The target is a Myb/SANT-like domain-containing protein, represented by a sequence that may cover only one domain. Its binding site is a largely helical surface, bordered by loops, where acidic side chains lie among small polar and hydrophobic ones.

Target sequence: MSNENKAAKKRKTRDMESQLEEINHSFQMFVQGFNANFGTMANVVANAMTDDNNHKKAKCEQLKDSLEELAKLDITSGDVLHAAEIFVANKDKLELFMNLSEKVRVSYVLELTSLSSGN

The starting binder is a nanobody of 118 residues: EVQLQESGGGLVQAGGSLRLSCAASGSIFNYYRMGWYRQAPGKQREVVAVIQQDGKTIYVDSVKGRFTISRDNAKNTVYLQMNSLKPEDTAVYYCNVRSEGYRGNSEWGKGTLVTVSS

Computed backbone of the complex, before any changes:
Amino acid sequence: MSNENKAAKKRKTRDMESQLEEINHSFQMFVQGFNANFGTMANVVANAMTDDNNHKKAKCEQLKDSLEELAKLDITSGDVLHAAEIFVANKDKLELFMNLSEKVRVSYVLELTSLSSGN
Amino acid sequence: EVQLQESGGGLVQAGGSLRLSCAASGSIFNYYRMGWYRQAPGKQREVVAVIQQDGKTIYVDSVKGRFTISRDNAKNTVYLQMNSLKPEDTAVYYCNVRSEGYRGNSEWGKGTLVTVSS
Repeated sequence: MSNENKAAKKRKTRDMESQLEEINHSFQMFVQGFNANFGTMANVVANAMTDDNNHKKAKCEQLKDSLEELAKLDITSGDVLHAAEIFVANKDKLELFMNLSEKVRVSYVLELTSLSSGN
Repeated sequence: EVQLQESGGGLVQAGGSLRLSCAASGSIFNYYRMGWYRQAPGKQREVVAVIQQDGKTIYVDSVKGRFTISRDNAKNTVYLQMNSLKPEDTAVYYCNVRSEGYRGNSEWGKGTLVTVSS
């Protein structure tokens, strides 16, 4: 084969290898960009889930505290359970109860539980 | 389900006494809480006295030492003895019972008017 034919074939092979390297590089850049964007999206979702979990945890602690205060009242377990059910359903009443003095909490619970629950 | 009927209300002078009765149409033996509530004109209903199944009583502070709640299971009746009445005790008095459990029913009477004149 002449030197010119070898040189032309060698250049054509080198150009093909250069194109494959550019394609591979472009694919690597795409994969890196996709991974970075996916990582960013995953962090946004994880942060949102963490904030939601913290909000639920705070509500659980508020209910737990109200149950502890209800249990201190000198009333029947039936009235304690009824008030607890109302507090689960109505957080404004729970908050009112927790802000009442101990002297008036018994009266509030007895008034609250005198109504038909959840008709 | 029981039906409740209050009686014994009326007009009385300050310092006087009244005895309220709440007759039930059926057995009250299984109700874990029974009580008297009152509503003065333009005010919210408030608890006056409660008697529990074990016989423990609870009173609002304003009536302690003046009012006595009791029950007679044989007569299916709850009583409120009101002594040393004050004009501030003027209200419609309601009987209430609660059945056992947190999902139990609450039953109310129609009320009886108590008026205390000065």

All structures and binding effects described here are computed predictions, not experimental measurements. Residues are numbered sequentially along each chain, without an antibody numbering scheme.

In the starting model, the binder's three variable loops, CDR1, CDR2 and CDR3, meet the target between Asp74 and Glu85. Together with framework residues, they also cover a second target stretch, from Ser107 to Ser114. Each round alters the best design so far, called the reference, and is compared with it.

The first round examines Arg98Lys in CDR3, and predicted binding is enhanced. The arginine rests against target His82 and hydrogen-bonds to it and to the backbone of target Thr113. Lysine gives up the packing but keeps both bonds and adds a salt bridge to target Asp79. Its shorter side chain probably places the positive charge better beside that carboxylate. This variant becomes the reference.

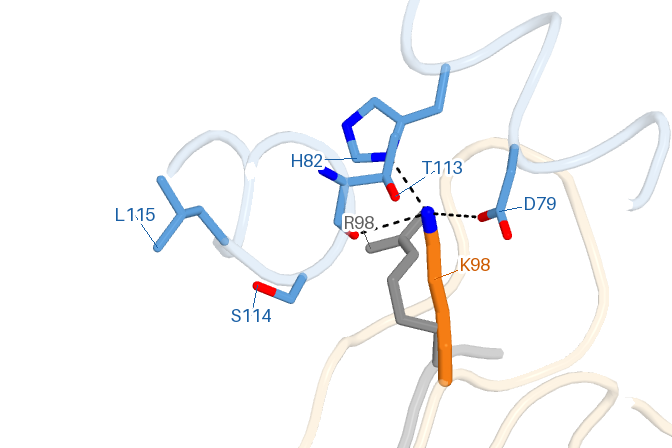
Arg98Lys near target Asp79, His82 and Thr113, with the old side chain gray, the new one orange and target residues blue. Dashes in these pictures mark polar contacts in a single prediction; the discussion ignores those that don't recur across predictions.

For the variant combining Arg33Met in CDR1 with Tyr102Glu in CDR3, predicted binding deteriorates sharply. In the reference, binder Arg33 forms a salt bridge with target Asp79, hydrogen-bonds to Thr113 and lies against Leu110, while binder Tyr102 covers target Gly78, Leu81 and Glu85. The variant cannot be placed reliably on the target. Removing a positive charge and adding a negative one could each be costly on this acidic patch, and this round cannot separate them.

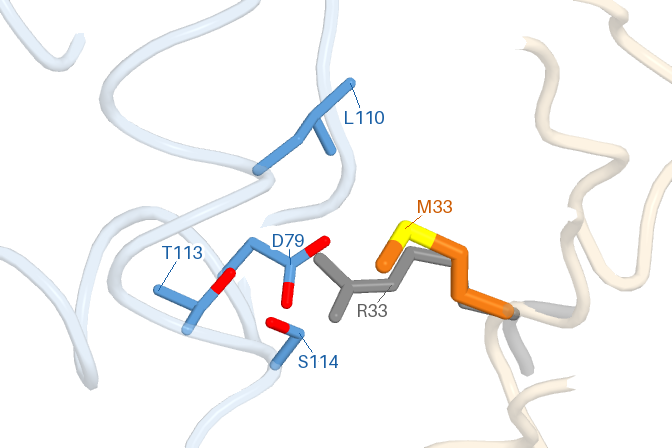
Arg33Met, with the variant laid onto the reference pose beside target Asp79, Leu110 and Thr113.

Grafting Asp54Asn onto the reference leaves its predicted grip about the same. Neither side chain at this CDR2 position makes a lasting contact with the target, so the charge that is removed probably lies too far away to matter. The change is not kept.

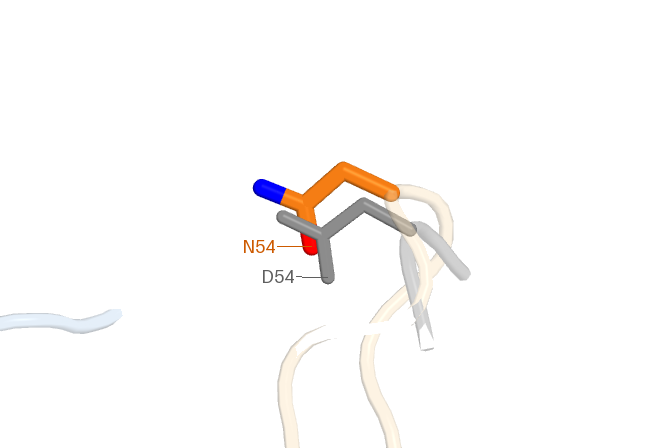
Asp54Asn, with no target residue near enough to be drawn.

Modelled binding by the Lys56His variant resembles that of the reference. The CDR2 lysine forms a salt bridge with target Asp74, and histidine stays against the same residue with a hydrogen bond. Elsewhere, binder Arg33 gains a bond to the backbone of target Leu110, and binder Lys98 loses its bond to target Thr113. These exchanges seem to balance, and Lys56 stays.

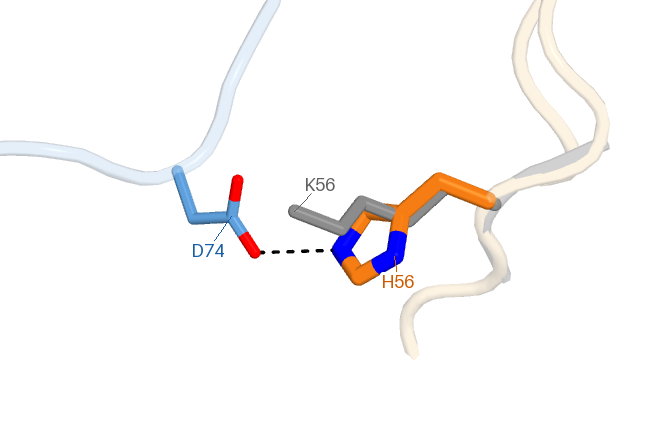
Lys56His beside target Asp74.

With Ile58Asn, also in CDR2, the computed interface is about as good as the reference's. Asparagine preserves the isoleucine's contacts with target Val106 and Leu110 and adds a hydrogen bond to the backbone of Asp74. Nearby bonds rearrange, however, and binder Lys98 loses its salt bridge to target Asp79, which may offset the gain. Ile58 is retained.

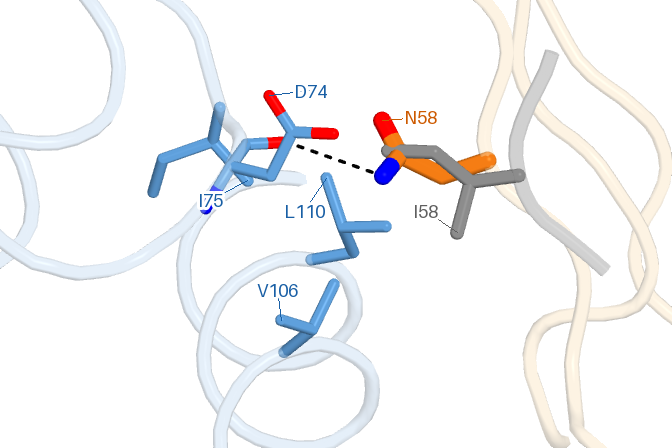
Ile58Asn among target Asp74, Ile75, Val106 and Leu110.

Here Arg33Ile is examined, and predicted binding is greatly diminished. No dependable binding arrangement emerges. Isoleucine is hydrophobic and might suit target Leu110, but its short, branched side chain can supply neither the salt bridge to target Asp79 nor the hydrogen bonds to Thr113. Losing these polar links is the likely cause, and the reference keeps its arginine.

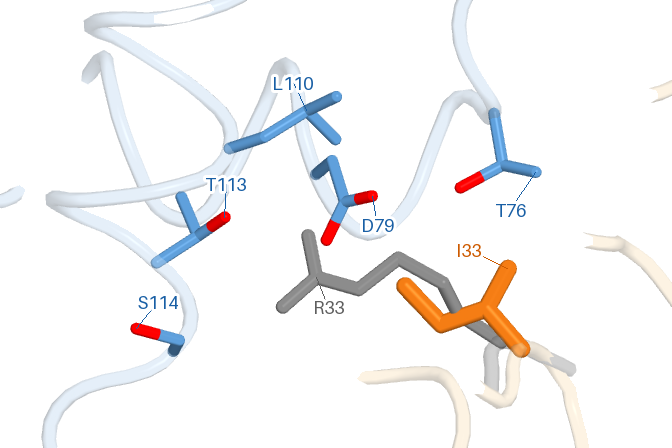
Arg33Ile, with the variant superimposed on the reference pose near target Asp79, Leu110 and Thr113.

For the variant carrying Tyr32Gly in CDR1 and Gln52Leu in CDR2, binding is expected to persist essentially unchanged. Glycine gives up the tyrosine's contacts with target Thr76, Gly78 and Asp79, including a hydrogen bond to Asp79. Leucine still touches target Thr76 but lacks the glutamine's bond to its backbone. The contacts do not explain why these losses cost so little. Neither change is carried forward.

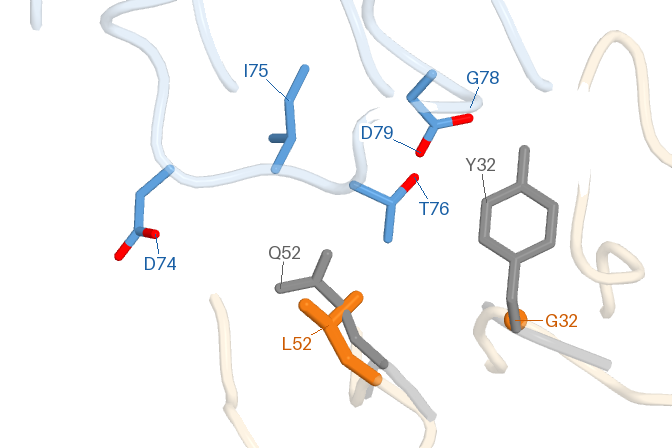
Tyr32Gly and Gln52Leu near target Thr76, Gly78 and Asp79.

Introducing Asn105Glu into CDR3 leaves the modelled hold on the target much as it was. The asparagine has no stable partner, and glutamate only grazes target Ser116. This position appears to lie at the rim, where solvent can accommodate a new charge. The reference stands.

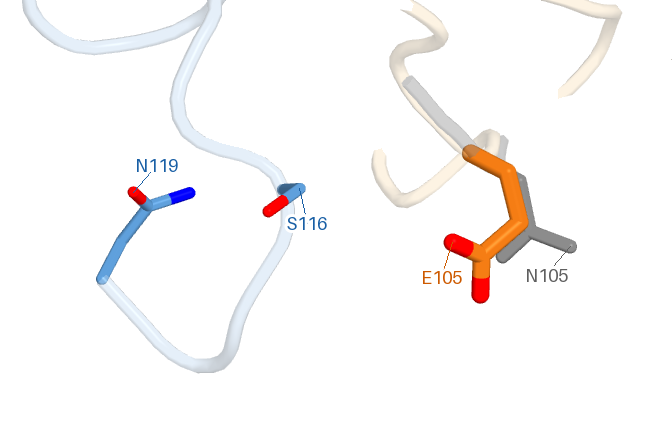
Asn105Glu with target Ser116 and Asn119.

Predicted binding by the Arg103Asn variant is similar to that of the reference. The CDR3 arginine lies against target Glu85 and forms a salt bridge with it, whereas asparagine makes no persistent contact. A salt bridge can be worth little when water solvates the separated charges almost as well, which may be the case here. Arg103 remains.

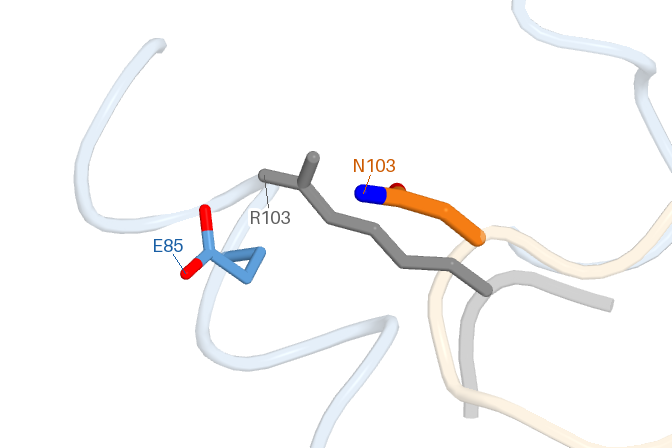
Arg103Asn beside target Glu85.

With Arg33Met alone, the computed interface is far worse than the reference's, and the binder again has no reliable placement. Methionine is long and flexible, but lacks the charge and hydrogen-bond donors that arginine offers target Asp79 and Thr113. This change is therefore sufficient for a loss like that in round two, although the separate effect of Tyr102Glu remains unknown. It is discarded.

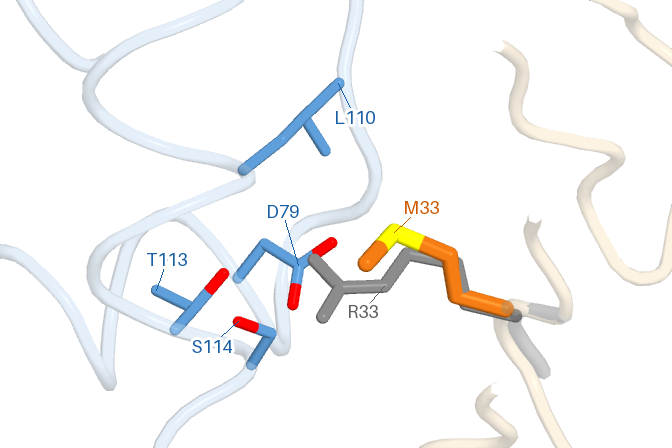
Arg33Met alone, laid onto the reference pose with target Asp79, Leu110, Thr113 and Ser114.

This round examines Tyr102Val, and predicted binding is essentially unaffected. Valine still meets target Leu81 and Glu85, though it no longer reaches Gly78, and binder Lys98 loses its bond to the backbone of target Thr113. A smaller nonpolar side chain apparently provides enough packing here. With no gain, the tyrosine is kept.

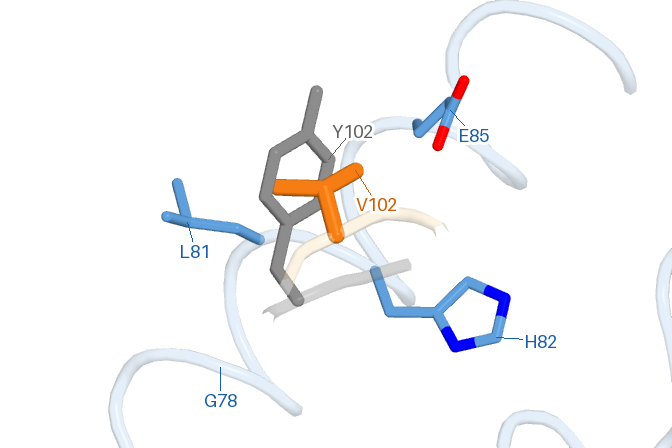
Tyr102Val against target Gly78, Leu81, His82 and Glu85.

For the variant pairing Phe29Ser in CDR1 with Ser106Ile in CDR3, predicted binding improves. Binder position 29 has no regular target contact before or after. At position 106, hydrogen bonds with target Ser114 and Ser116 give way to isoleucine packing against Ser114, and binder Arg33 gains contact with target Thr113. A closer fit at this end of the site is plausible, but an indirect effect of Phe29Ser cannot be excluded. Both changes enter the reference.

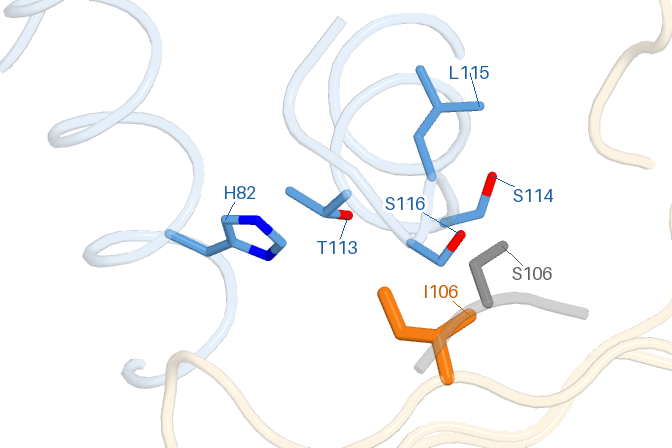
Ser106Ile near target Thr113, Ser114, Leu115 and Ser116.

Grafting Gln52Tyr onto this reference improves its predicted grip. Glutamine touches target Ile75 and Thr76 and bonds to the Thr76 backbone. Tyrosine stays against Thr76 and extends to target Asp79, adding both packing and a hydrogen bond there. Binder Tyr32 also gains a bond to target Thr76, and binder Asn96 one to the backbone of target Ser114. The rigid ring probably helps by presenting a hydroxyl to the carboxylate. The change is adopted.

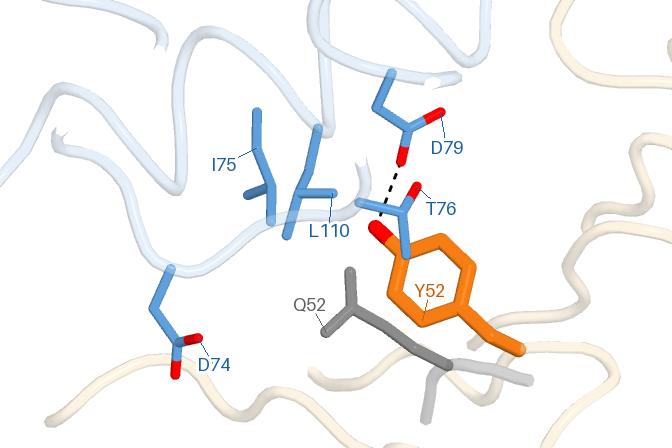
Gln52Tyr near target Ile75, Thr76 and Asp79.

Modelled binding by the Tyr32Arg variant trails that of the new reference. The tyrosine hydrogen-bonds to target Thr76 and Asp79 and lies over Gly78, while arginine finds no lasting partner despite the acid nearby. Lost contacts may not be the whole explanation, since glycine is tolerated here alongside Gln52Leu. The ring may matter more with binder Tyr52 present, or arginine may be hard to accommodate next to binder Arg33. Tyr32 stays.

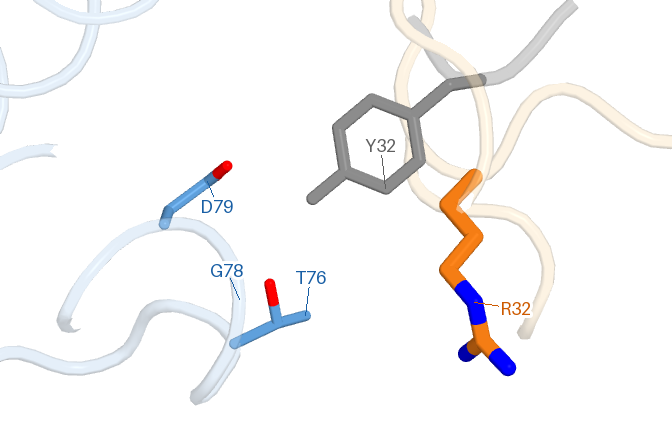
Tyr32Arg with target Thr76, Gly78 and Asp79.

With Tyr52Arg and Arg103Lys together, the computed interface is worse than the reference's. Binder Arg52 forms a salt bridge with target Asp74 but leaves Asp79, and binder Tyr32 loses some of its contacts. Binder Lys103 keeps the bridge to target Glu85 but no longer packs against it or His82. The earlier tolerance of Arg103Asn points to position 52 as the likelier cause, though neither change is isolated. Both are dropped.

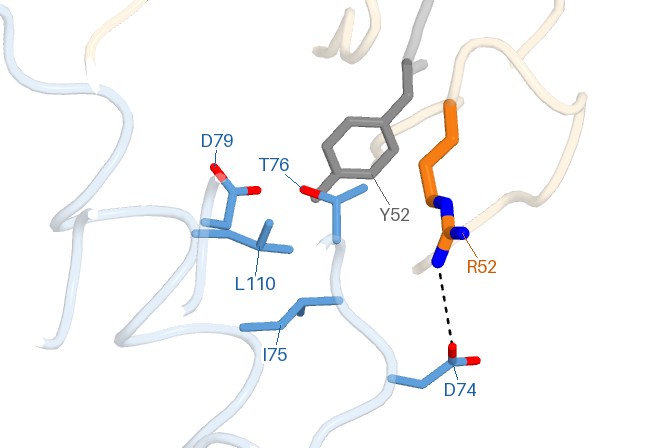
Tyr52Arg near target Asp74, Thr76 and Asp79.

Here Tyr52Phe is examined, and predicted binding is diminished. Phenylalanine lacks only the hydroxyl. It still touches target Thr76, but loses both the hydrogen bond and the packing with Asp79, while binder Tyr32 loses its bond to target Thr76. This supports the inference that the hydroxyl contributes to the benefit of Tyr52, which is retained.

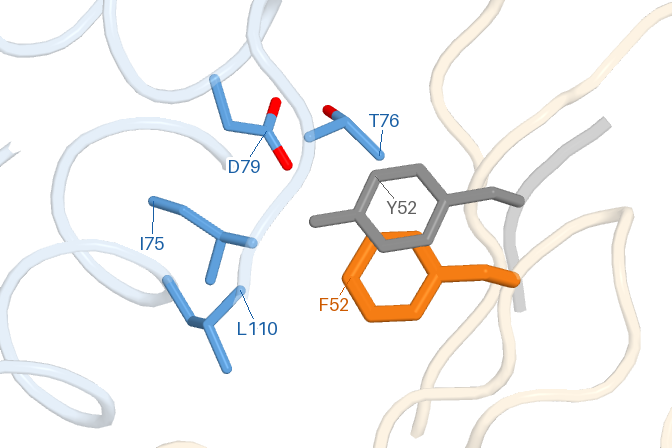
Tyr52Phe beside target Ile75, Thr76 and Asp79.

For the Arg33Phe variant, binding is predicted to deteriorate severely. In the current reference, the arginine links target Asp79 to the Thr113 side chain and the backbones of Leu110 and Thr113. An aromatic ring cannot reproduce these bonds. The binder adopts a different pose, with phenylalanine against target Asn99, and the change is rejected.

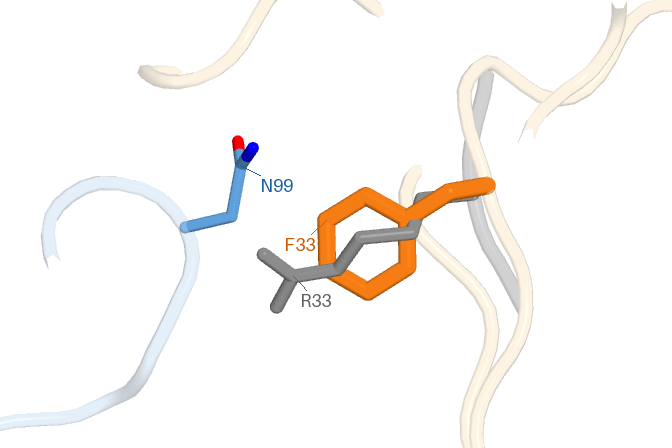
Arg33Phe near target Asn99, with the reference binder laid onto the variant's pose.

Grafting Arg33Lys and Lys56Met onto the reference greatly loosens its predicted grip, leaving no trustworthy model of the complex. Methionine cannot form the salt bridge to target Asp74. Lysine preserves the charge at position 33, but lacks the broad guanidinium group that lets arginine bond in several directions within one plane. Since Lys56His is tolerated, losing Arg33 is the more probable cause, although Lys56Met may contribute. Neither change is kept.

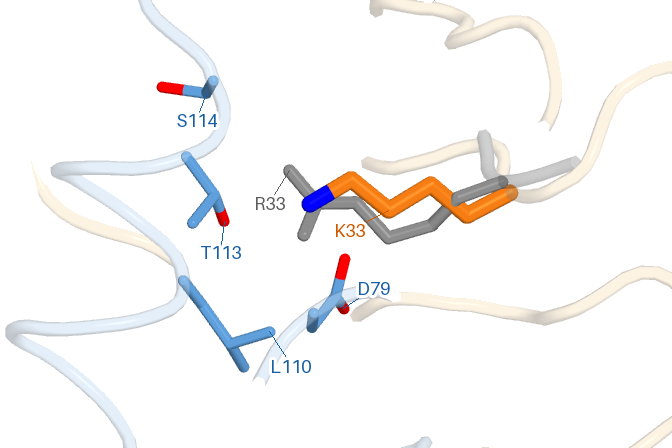
Arg33Lys, with the variant laid onto the reference pose beside target Asp79, Leu110 and Thr113.

The best design overall is the reference established in round thirteen, carrying Phe29Ser, Gln52Tyr, Arg98Lys and Ser106Ile. Its predicted binding is far better than that of the starting nanobody, and its interface is modelled with moderate confidence.

Final sequence: EVQLQESGGGLVQAGGSLRLSCAASGSISNYYRMGWYRQAPGKQREVVAVIYQDGKTIYVDSVKGRFTISRDNAKNTVYLQMNSLKPEDTAVYYCNVKSEGYRGNIEWGKGTLVTVSS

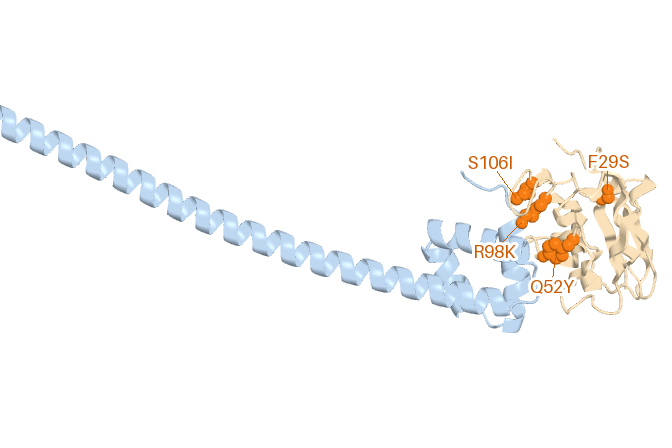
The final complex, with the target pale blue, the binder pale orange and side chains that differ from the start as orange spheres.

The predictions favor a binder that surrounds target Asp79 with positive charges and hydrogen-bond donors. The clearest preference is for arginine at binder position 33, joining that acid to target Leu110 and Thr113. Lysine is favored at binder position 98 and tyrosine, with its hydroxyl, at 52, while Tyr32 completes the group.

Around this center, binder Tyr37, Val47, Val50 and Ile58 cover target Leu110, and binder Ile106 and Trp108 rest against target Ser114. Most of these positions are untested, and Ile106 is favored only as part of a pair with Ser29. Binder positions 54, 56, 58, 102, 103 and 105 each accept a substitution with little predicted effect.

The models argue against replacing binder Arg33, removing the hydroxyl of Tyr52, or adding arginine at 32 or, less certainly, 52 merely because the site is acidic. They favor positive charge where the side chain's length and shape let it join the network around target Asp79.